Nanobody side chains against a DUF4219 domain-containing protein

The surface covered by this nanobody was made of helices and adjoining loops of a DUF4219 domain-containing protein from Heracleum sosnowskyi, with aromatic and aliphatic side chains lying among charged ones. All structures and all verdicts on binding here came from computation rather than experiment.

Target sequence: MGQKDYGVKVPVLDKDNYFHWKVKMRLHLMSMDEGYVDCIDHGPHIPMKPNTSIAQAPAGTPGSIPKLSSEWTPEDIIAIHKDKKTMNILFNGLDSNMFGNVIDCSTTKEVWDTVQTLCERTEQVRETKI

Starting nanobody sequence: QVQLVESGGGLVQPGGSLRLSCVDSRSLISLFRTNWYRQAPGKERELVAALTQFGRTKYADSVKGRFTISRDNAKNTVYLQMRDLKPEDTAVYYCNLDLSFYGEEGPWGQGTQVTVSS

Predicted complex (target, then binder):
Amino acid sequence: MGQKDYGVKVPVLDKDNYFHWKVKMRLHLMSMDEGYVDCIDHGPHIPMKPNTSIAQAPAGTPGSIPKLSSEWTPEDIIAIHKDKKTMNILFNGLDSNMFGNVIDCSTTKEVWDTVQTLCERTEQVRETKI
Amino acid sequence: QVQLVESGGGLVQPGGSLRLSCVDSRSLISLFRTNWYRQAPGKERELVAALTQFGRTKYADSVKGRFTISRDNAKNTVYLQMRDLKPEDTAVYYCNLDLSFYGEEGPWGQGTQVTVSS
């Protein structure tokens, strides 16, 4: 029975499907918003401002520096919230054991990388145990 | 500037209860780990309880079983329910958001005094 795509469901991580899950989840995030995939690849939005002291600074001083949280605009907060939205999507695709391993992660990239690390080792272990 | 406001402190007898509130005007408590710290006179500030944006909690050993941290996202508020209070719980209690990913300590509230005495 072919699966219909209306009401698109989050890809669910399974004991034997990490490679397929990784590809499907990435495509799922792309289909929703390109910014979600950026959270996986590059981490969350970091609000930036011009470095107004660069003309008097030592060589190598960056021309842009992070804002303080007191300087965040509503647009910055919306972009930061996108990382949380992406994390929630990932969490909905994880089983309870994996969720326990990543529940304390701060960012989507941290979750994604942790799942990759654990699943690549765990998948080898599961294959040898059976 | 400071976008977190603590309230709910006061004077209470040993064995009593208080509920502290931490209100965030920018709706950031849903995005970041929220911490409750306390600082007694002459001591360093210590972590009392933490709540991640996804609901996981952590408590200092000295308050386990007596304190409960919780969040109401609709009210932009994190609570610290304190039961069975002891004189050693006397301190100024602060909430903050964990912005360490962004290289920032804080933001912090101004604190609320809890005094437990007979």
């Amino acid at each position: 029975m072919g699966q219909k795509d209306y009401g698109v469901k989050v890809p669910v991580l399974d004991k034997d499907n990490y490679f397929h899950w990784k590809v499907k989840m990435r495509l799922h995030l792309m289909s929703m918003d390109e910014g979600y995939v950026d959270c996986i690849d590059h981490g969350p939005h970091i609000p930036m401002k011009p470095n107004t002291s660069i003309a008097q600074a030592p060589a190598g001083t960056p021309g842009s520096i992070p804002k303080l949280s007191s300087e965040w605009t509503p647009e910055d907060i919306i972009a930061i919230h996108k990382d949380k939205k992406t994390m929630n999507i990932l969490f909905n695709g994880l089983d309870s054991n994996m969720f326990g391993n990543v529940i304390d992660c701060s960012t989507t990239k941290e979750v994604w990388d942790t799942v990759q690390t654990l699943c690549e080792r765990t998948e080898q272990v599961r294959e040898t145990k059976i | 500037q400071v976008q977190l406001v603590e309230s709910g402190g006061g004077l209470v007898q040993p064995g009593g209860s208080l509920r502290l509130s931490c209100v965030d005007s920018r709706s950031l408590i849903s995005l970041f780990r929220t911490n409750w710290y306390r600082q007694a006179p002459g001591k360093e500030r210590e972590l009392v309880a933490a709540l991640t944006q996804f609901g996981r909690t952590k408590y200092a050993d000295s308050v386990k079983g007596r304190f409960t941290i919780s969040r109401d996202n609709a009210k932009n508020t994190v609570y610290l329910q304190m039961r069975d209070l002891k004189p050693e719980d006397t301190a100024v209690y602060y909430c903050n958001l964990d912005l360490s990913f962004y290289g920032e300590e804080g933001p912090w509230g101004q604190g609320t005094q809890v005094t437990v005495s007979s």

Numbering ran sequentially along each chain, not by an antibody scheme. Of the nanobody's binding loops, CDR1 lay along the target's helical I77, H81 and K84, CDR2 reached M87, F91, I103 and D104, and CDR3 covered P44 to P47, S69 and W72. Every replacement was in the nanobody, and each variant was compared with its parent, the best design up to that point.

In L28Q/Y102V/E104I, the original L28 had rested on the target's I77. Y102 had hydrogen-bonded to the target's H45 backbone and lain against P47, W72 and I80, while E104 had hydrogen-bonded to both the side chain and backbone of S69. The combination was predicted to be severely damaging, and no reliable pose emerged. Isoleucine cannot make glutamate's side-chain hydrogen bonds, but any of the replacements could have contributed.

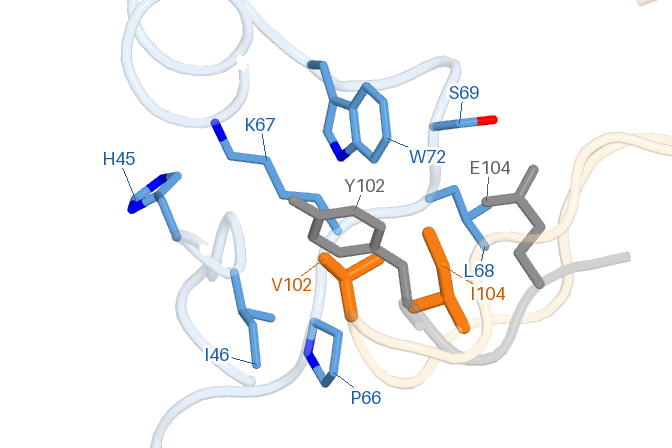
Y102V and E104I near the target's H45, I46, S69 and W72, with old side chains in gray, new ones in orange and target residues in blue. Each close-up shows one of several predicted models, with close polar atoms joined by dashes; some don't hold up in repeat predictions, and the text doesn't count them.

Y102F/E104Y removed the hydroxyl from the ring beside the target's H45 and put an aromatic residue in place of the glutamate at S69. The calculation disfavored the pair and could not place the nanobody with confidence. Tyrosine may have been too bulky for the glutamate's site, although the two effects were not separated.

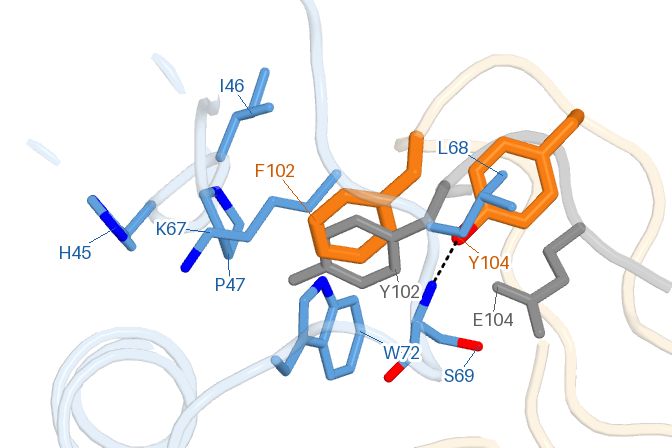
Y102F and E104Y with the target's H45, P47, S69 and W72.

S30N/F54M/Y102M changed a serine with no consistent target contact, the CDR2 ring on the target's M87 and F91, and the tyrosine by W72. Together they were predicted to be tolerated, without gain, and the parent was kept. The N30 backbone hydrogen-bonded to the target's K84, M54 retained F91, and M102 touched I46 and W72. Flexible, nonpolar methionine apparently stood in adequately for both rings.

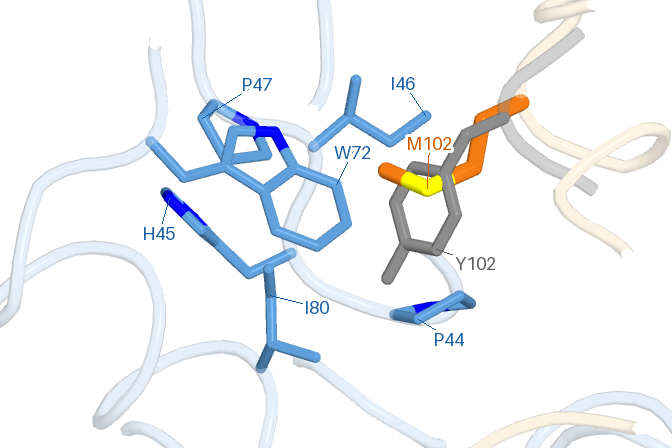
Y102M among the target's I46, P47, W72 and I80.

Y102R alone replaced the tyrosine that met the target's H45, P47, W72 and I80. It was predicted to be very harmful, and the complex had no dependable pose. A long, charged side chain probably suited this largely nonpolar patch poorly.

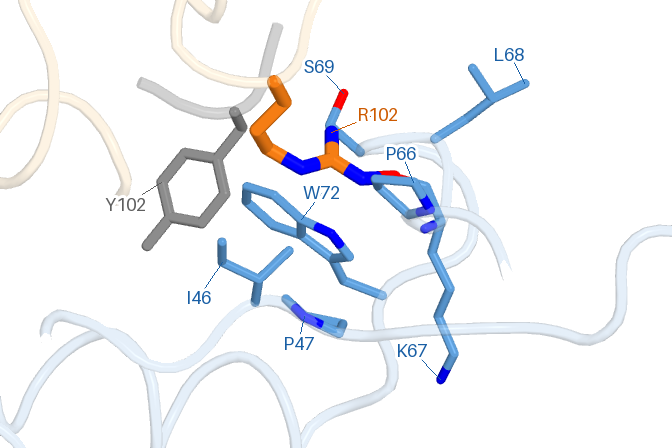
Y102R beside the target's I46, P47 and W72.

F101Y/Y102F exchanged the neighboring CDR3 rings, of which F101 had lain on the target's P44, I46 and T107, and Y102 on P47, W72 and I80. This was predicted to be advantageous, and the variant became the parent. Y101 kept its packing and added a hydrogen bond to the P44 backbone. F102 gave up the H45 bond but added I46 to its nonpolar partners, and the nanobody's L28 reached W72. Either ring could have supplied the gain. The result also cast suspicion on E104Y in the earlier Y102F/E104Y pair.

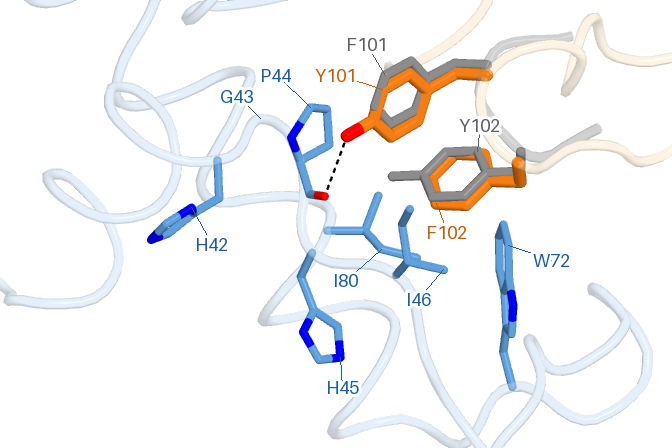
F101Y and Y102F against the target's P44, H45, I46, W72 and I80.

L28Y/Y101F enlarged the leucine on the target's W72 and I77 and removed the hydroxyl bonded to P44. The predicted effect was neutral, so the parent stood. Y28 kept the leucine's partners and hydrogen-bonded to the S69 backbone, F101 added packing on G43, and the nanobody's Q53 settled against K84. The gains may have offset the lost bond, or none of these changes mattered much.

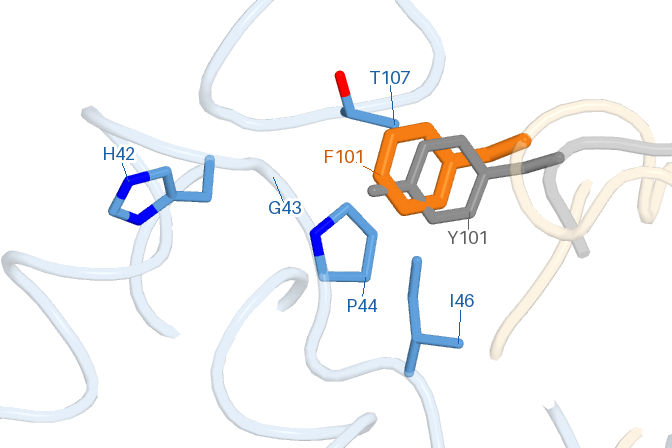
Y101F near the target's G43, P44, I46 and T107.

R26M replaced a CDR1 arginine that had hydrogen-bonded to the target's S69 backbone and leaned on I77. Methionine here was predicted to be harmful. It preserved the I77 contact but lost the hydrogen bond, suggesting that arginine's polar, charged tip mattered beyond the packing of its stem.

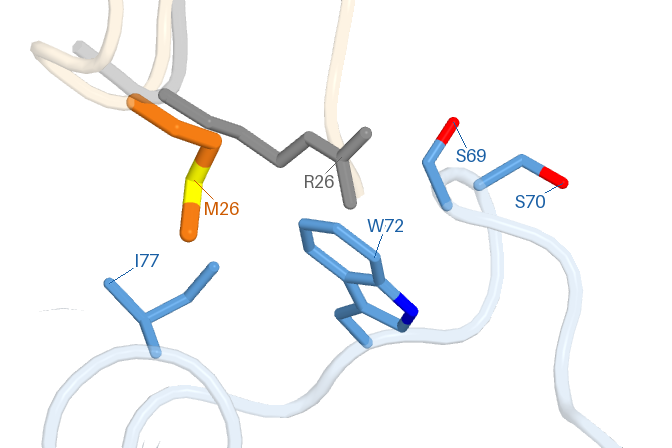
R26M with the target's S69, S70, W72 and I77.

Q53Y put a ring in CDR2 where glutamine had only grazed the target's K84 and S106. The calculation favored it, and it was carried forward in the new parent. Y53 packed against K84, M87 and N88 and hydrogen-bonded to the K84 backbone and to N88. Elsewhere, the nanobody's F32 reached K84, F54 reached I103, and a backbone bond to K84 passed from S30 to L31. Tyrosine probably filled underused space, offering both a broad face for the helix and a hydroxyl for its polar groups.

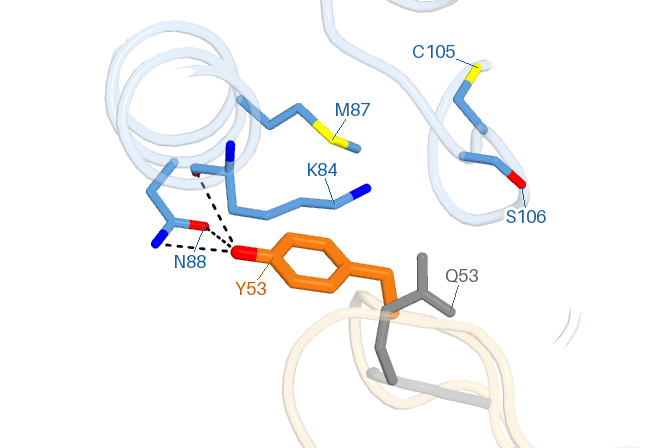
Q53Y against the target's K84, M87 and N88.

L31N/F32G/Y53F altered the nanobody residues surrounding the target's K84. Besides that lysine, L31 had touched H81, F32 had touched W72 and I80, and Y53 had engaged M87 and N88. Heavy damage was predicted, with no trustworthy pose. Losing nonpolar bulk in CDR1 along with the tyrosine hydroxyl plausibly undid the hold on this helix, though no one replacement could be blamed.

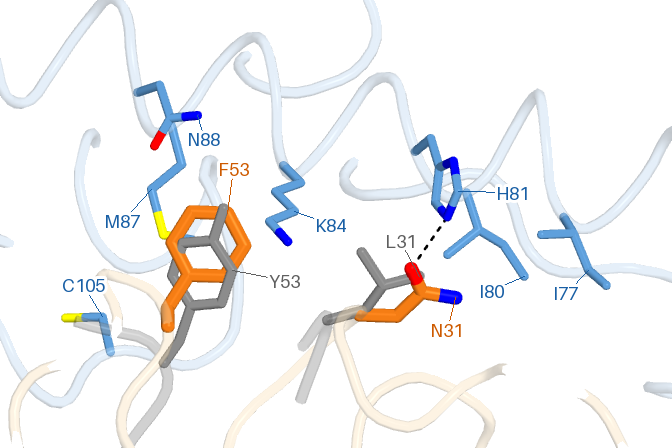
L31N and Y53F beside the target's I80, H81, K84, M87 and N88.

S30R introduced a long, charged side chain where serine had no lasting target partner. It was predicted to be harmless but no improvement, and was not adopted at this step. R30 found no stable partner either, and the nanobody's L31 lost its backbone bond to K84. The side chain probably pointed into solvent.

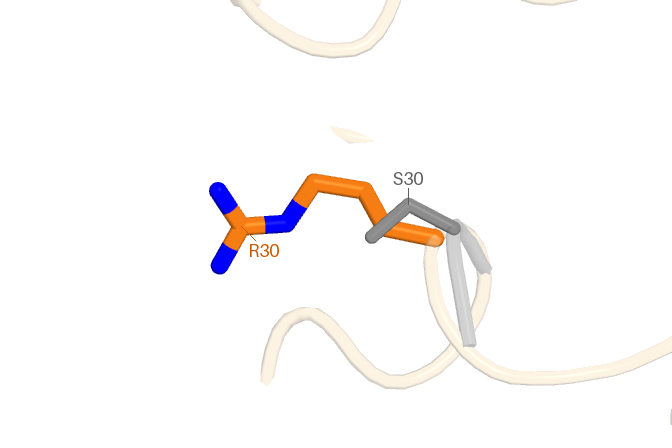
S30R, with no target residue close enough to be drawn.

F102A cut away the ring lying among the target's I46, P47, W72 and I80. Even this truncation was predicted to be tolerated, leaving the parent in place. A102 only brushed I46 and P66, and the nanobody's Y101 lost its bond to P44. The contacts did not explain why so much packing was dispensable, but the result suggested that arginine had suffered from what it introduced more than from the missing ring.

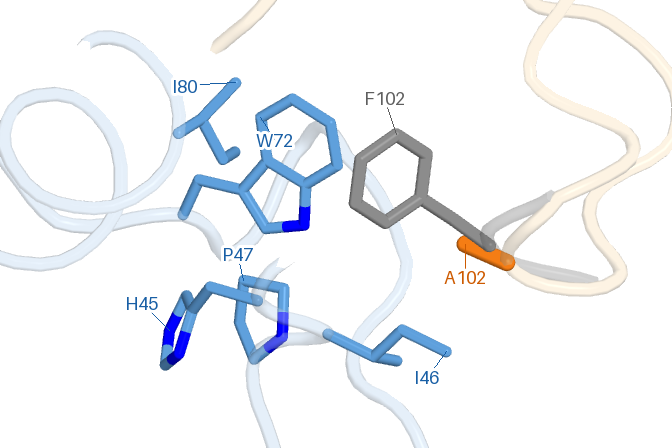
F102A near the target's I46, P47, W72 and I80.

Y101L replaced the tyrosine that sat on the target's P44, I46 and T107 and bonded to the P44 backbone. The calculation neither favored nor disfavored it, and the parent was retained. Leucine kept the same packing partners without the hydrogen bond, so nonpolar coverage appeared sufficient here.

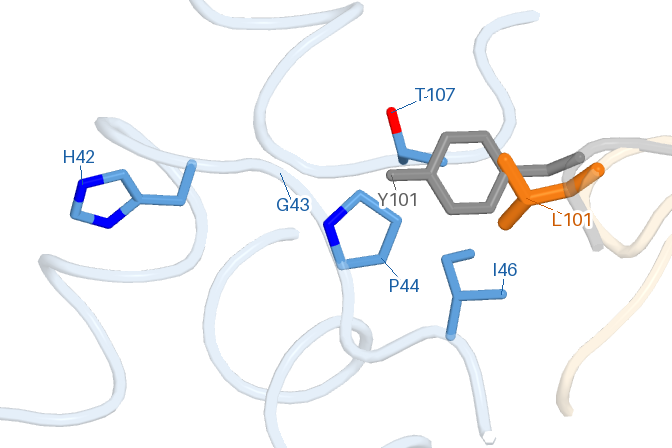
Y101L with the target's P44, I46 and T107.

S30R/R56N/Y101F changed the unengaged serine, the tyrosine bonded to the target's P44, and a CDR2 arginine that had packed on I103 and formed a salt bridge with D104. The set was predicted to be helpful, and all three replacements entered the parent. N56 stayed on I103 and hydrogen-bonded to D104, F101 added G43, and R30 remained unengaged. The nanobody's T52 gained contact with D104, and F102 with P44. The shorter asparagine may have let CDR2 sit closer. Earlier neutral variants containing S30R or Y101F made R56N a plausible source of the gain, but it was never tested alone.

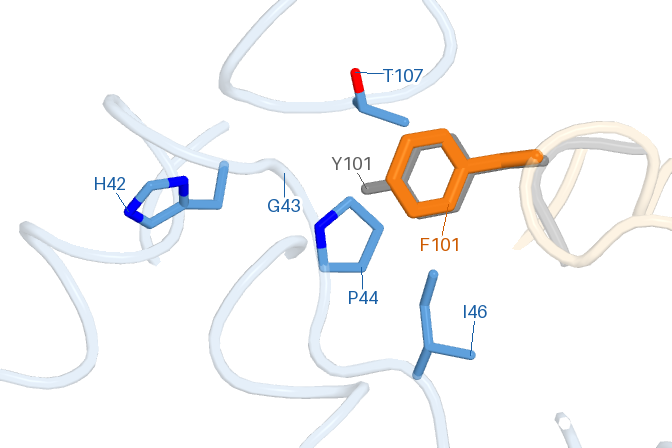
Y101F beside the target's G43, P44, I46 and T107.

L28F/F102V enlarged the leucine on the target's W72 and I77 and shrank the ring spanning P44, I46, P47, W72 and I80. The calculation strongly disfavored this pair. F28 kept the leucine's partners, whereas V102 held only I46 and W72. Some contacts formed elsewhere, but the nanobody's L31 left K84 and T52 left I103 and D104, suggesting that the whole binder had shifted. Since alanine had been tolerated at 102, lost bulk was an incomplete explanation; valine's branching or the ring at 28 may have contributed.

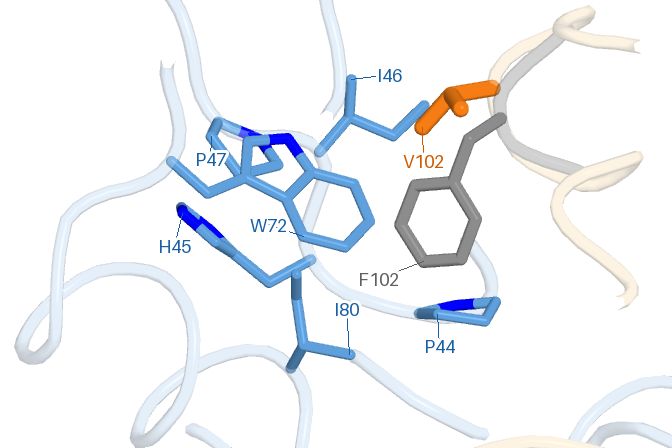
F102V among the target's P44, I46, P47, W72 and I80.

In R26K/F101L/E104Q, the parent's R26 had bonded to the target's S69 and W72 backbones, F101 had covered G43, P44, I46 and T107, and E104 had touched L68 and bonded to S69. These conservative replacements were together predicted to be highly damaging. K26 kept the W72 bond and touched S70 but lost S69, and L101 lost G43 and I46. Q104 bonded to the K67 and S69 backbones but not the serine side chain. The nanobody's L31 and T52 again lost their contacts with K84, I103 and D104. Leucine at 101 had been harmless before, so the weakened bonding around S69 was the likelier cause.

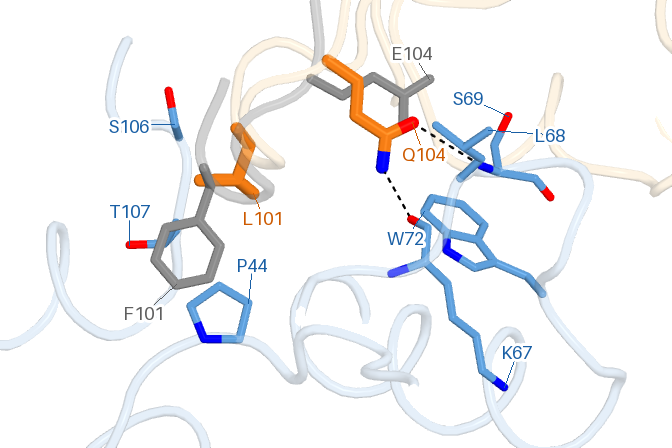
F101L and E104Q near the target's P44, K67, L68, S69 and T107.

The best design overall was the S30R/R56N/Y101F variant. It differed from the start by S30R/Q53Y/R56N/Y102F, with position 101 back at phenylalanine. The calculation strongly favored it over the starting nanobody and modelled its interface with confidence.

Final nanobody sequence: QVQLVESGGGLVQPGGSLRLSCVDSRSLIRLFRTNWYRQAPGKERELVAALTYFGNTKYADSVKGRFTISRDNAKNTVYLQMRDLKPEDTAVYYCNLDLSFFGEEGPWGQGTQVTVSS

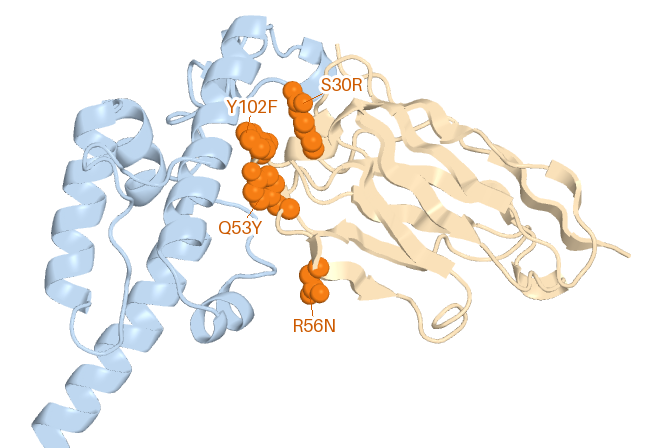
The whole final complex, with the target in pale blue, the nanobody in pale orange and side chains that differ from the start as orange spheres.

For this target, the predictions favored a nonpolar center with hydrogen bonds at its edges. The clearest single gain was tyrosine at nanobody position 53, against the target's K84, M87 and N88. The best design supported it with L28, L31 and F32 along W72 and the I77 to K84 helix, L99 on W72, and F54 on M87, F91 and I103. At the target's D104, it used the nanobody's T52, a compact N56 and a salt bridge from K58.

Nanobody position 101 accepted phenylalanine, tyrosine or leucine, and position 30 was permissive. Position 102 gave the widest packing as phenylalanine and tolerated alanine, but arginine was disfavored, and valine appeared only in strongly disfavored combinations. The predictions argued against stripping nonpolar bulk from 31 and 32 together with the hydroxyl at 53. They also favored keeping the nanobody's R26 and E104 beside the target's S69, since every variant that changed either fared worse, although only R26 was tested alone.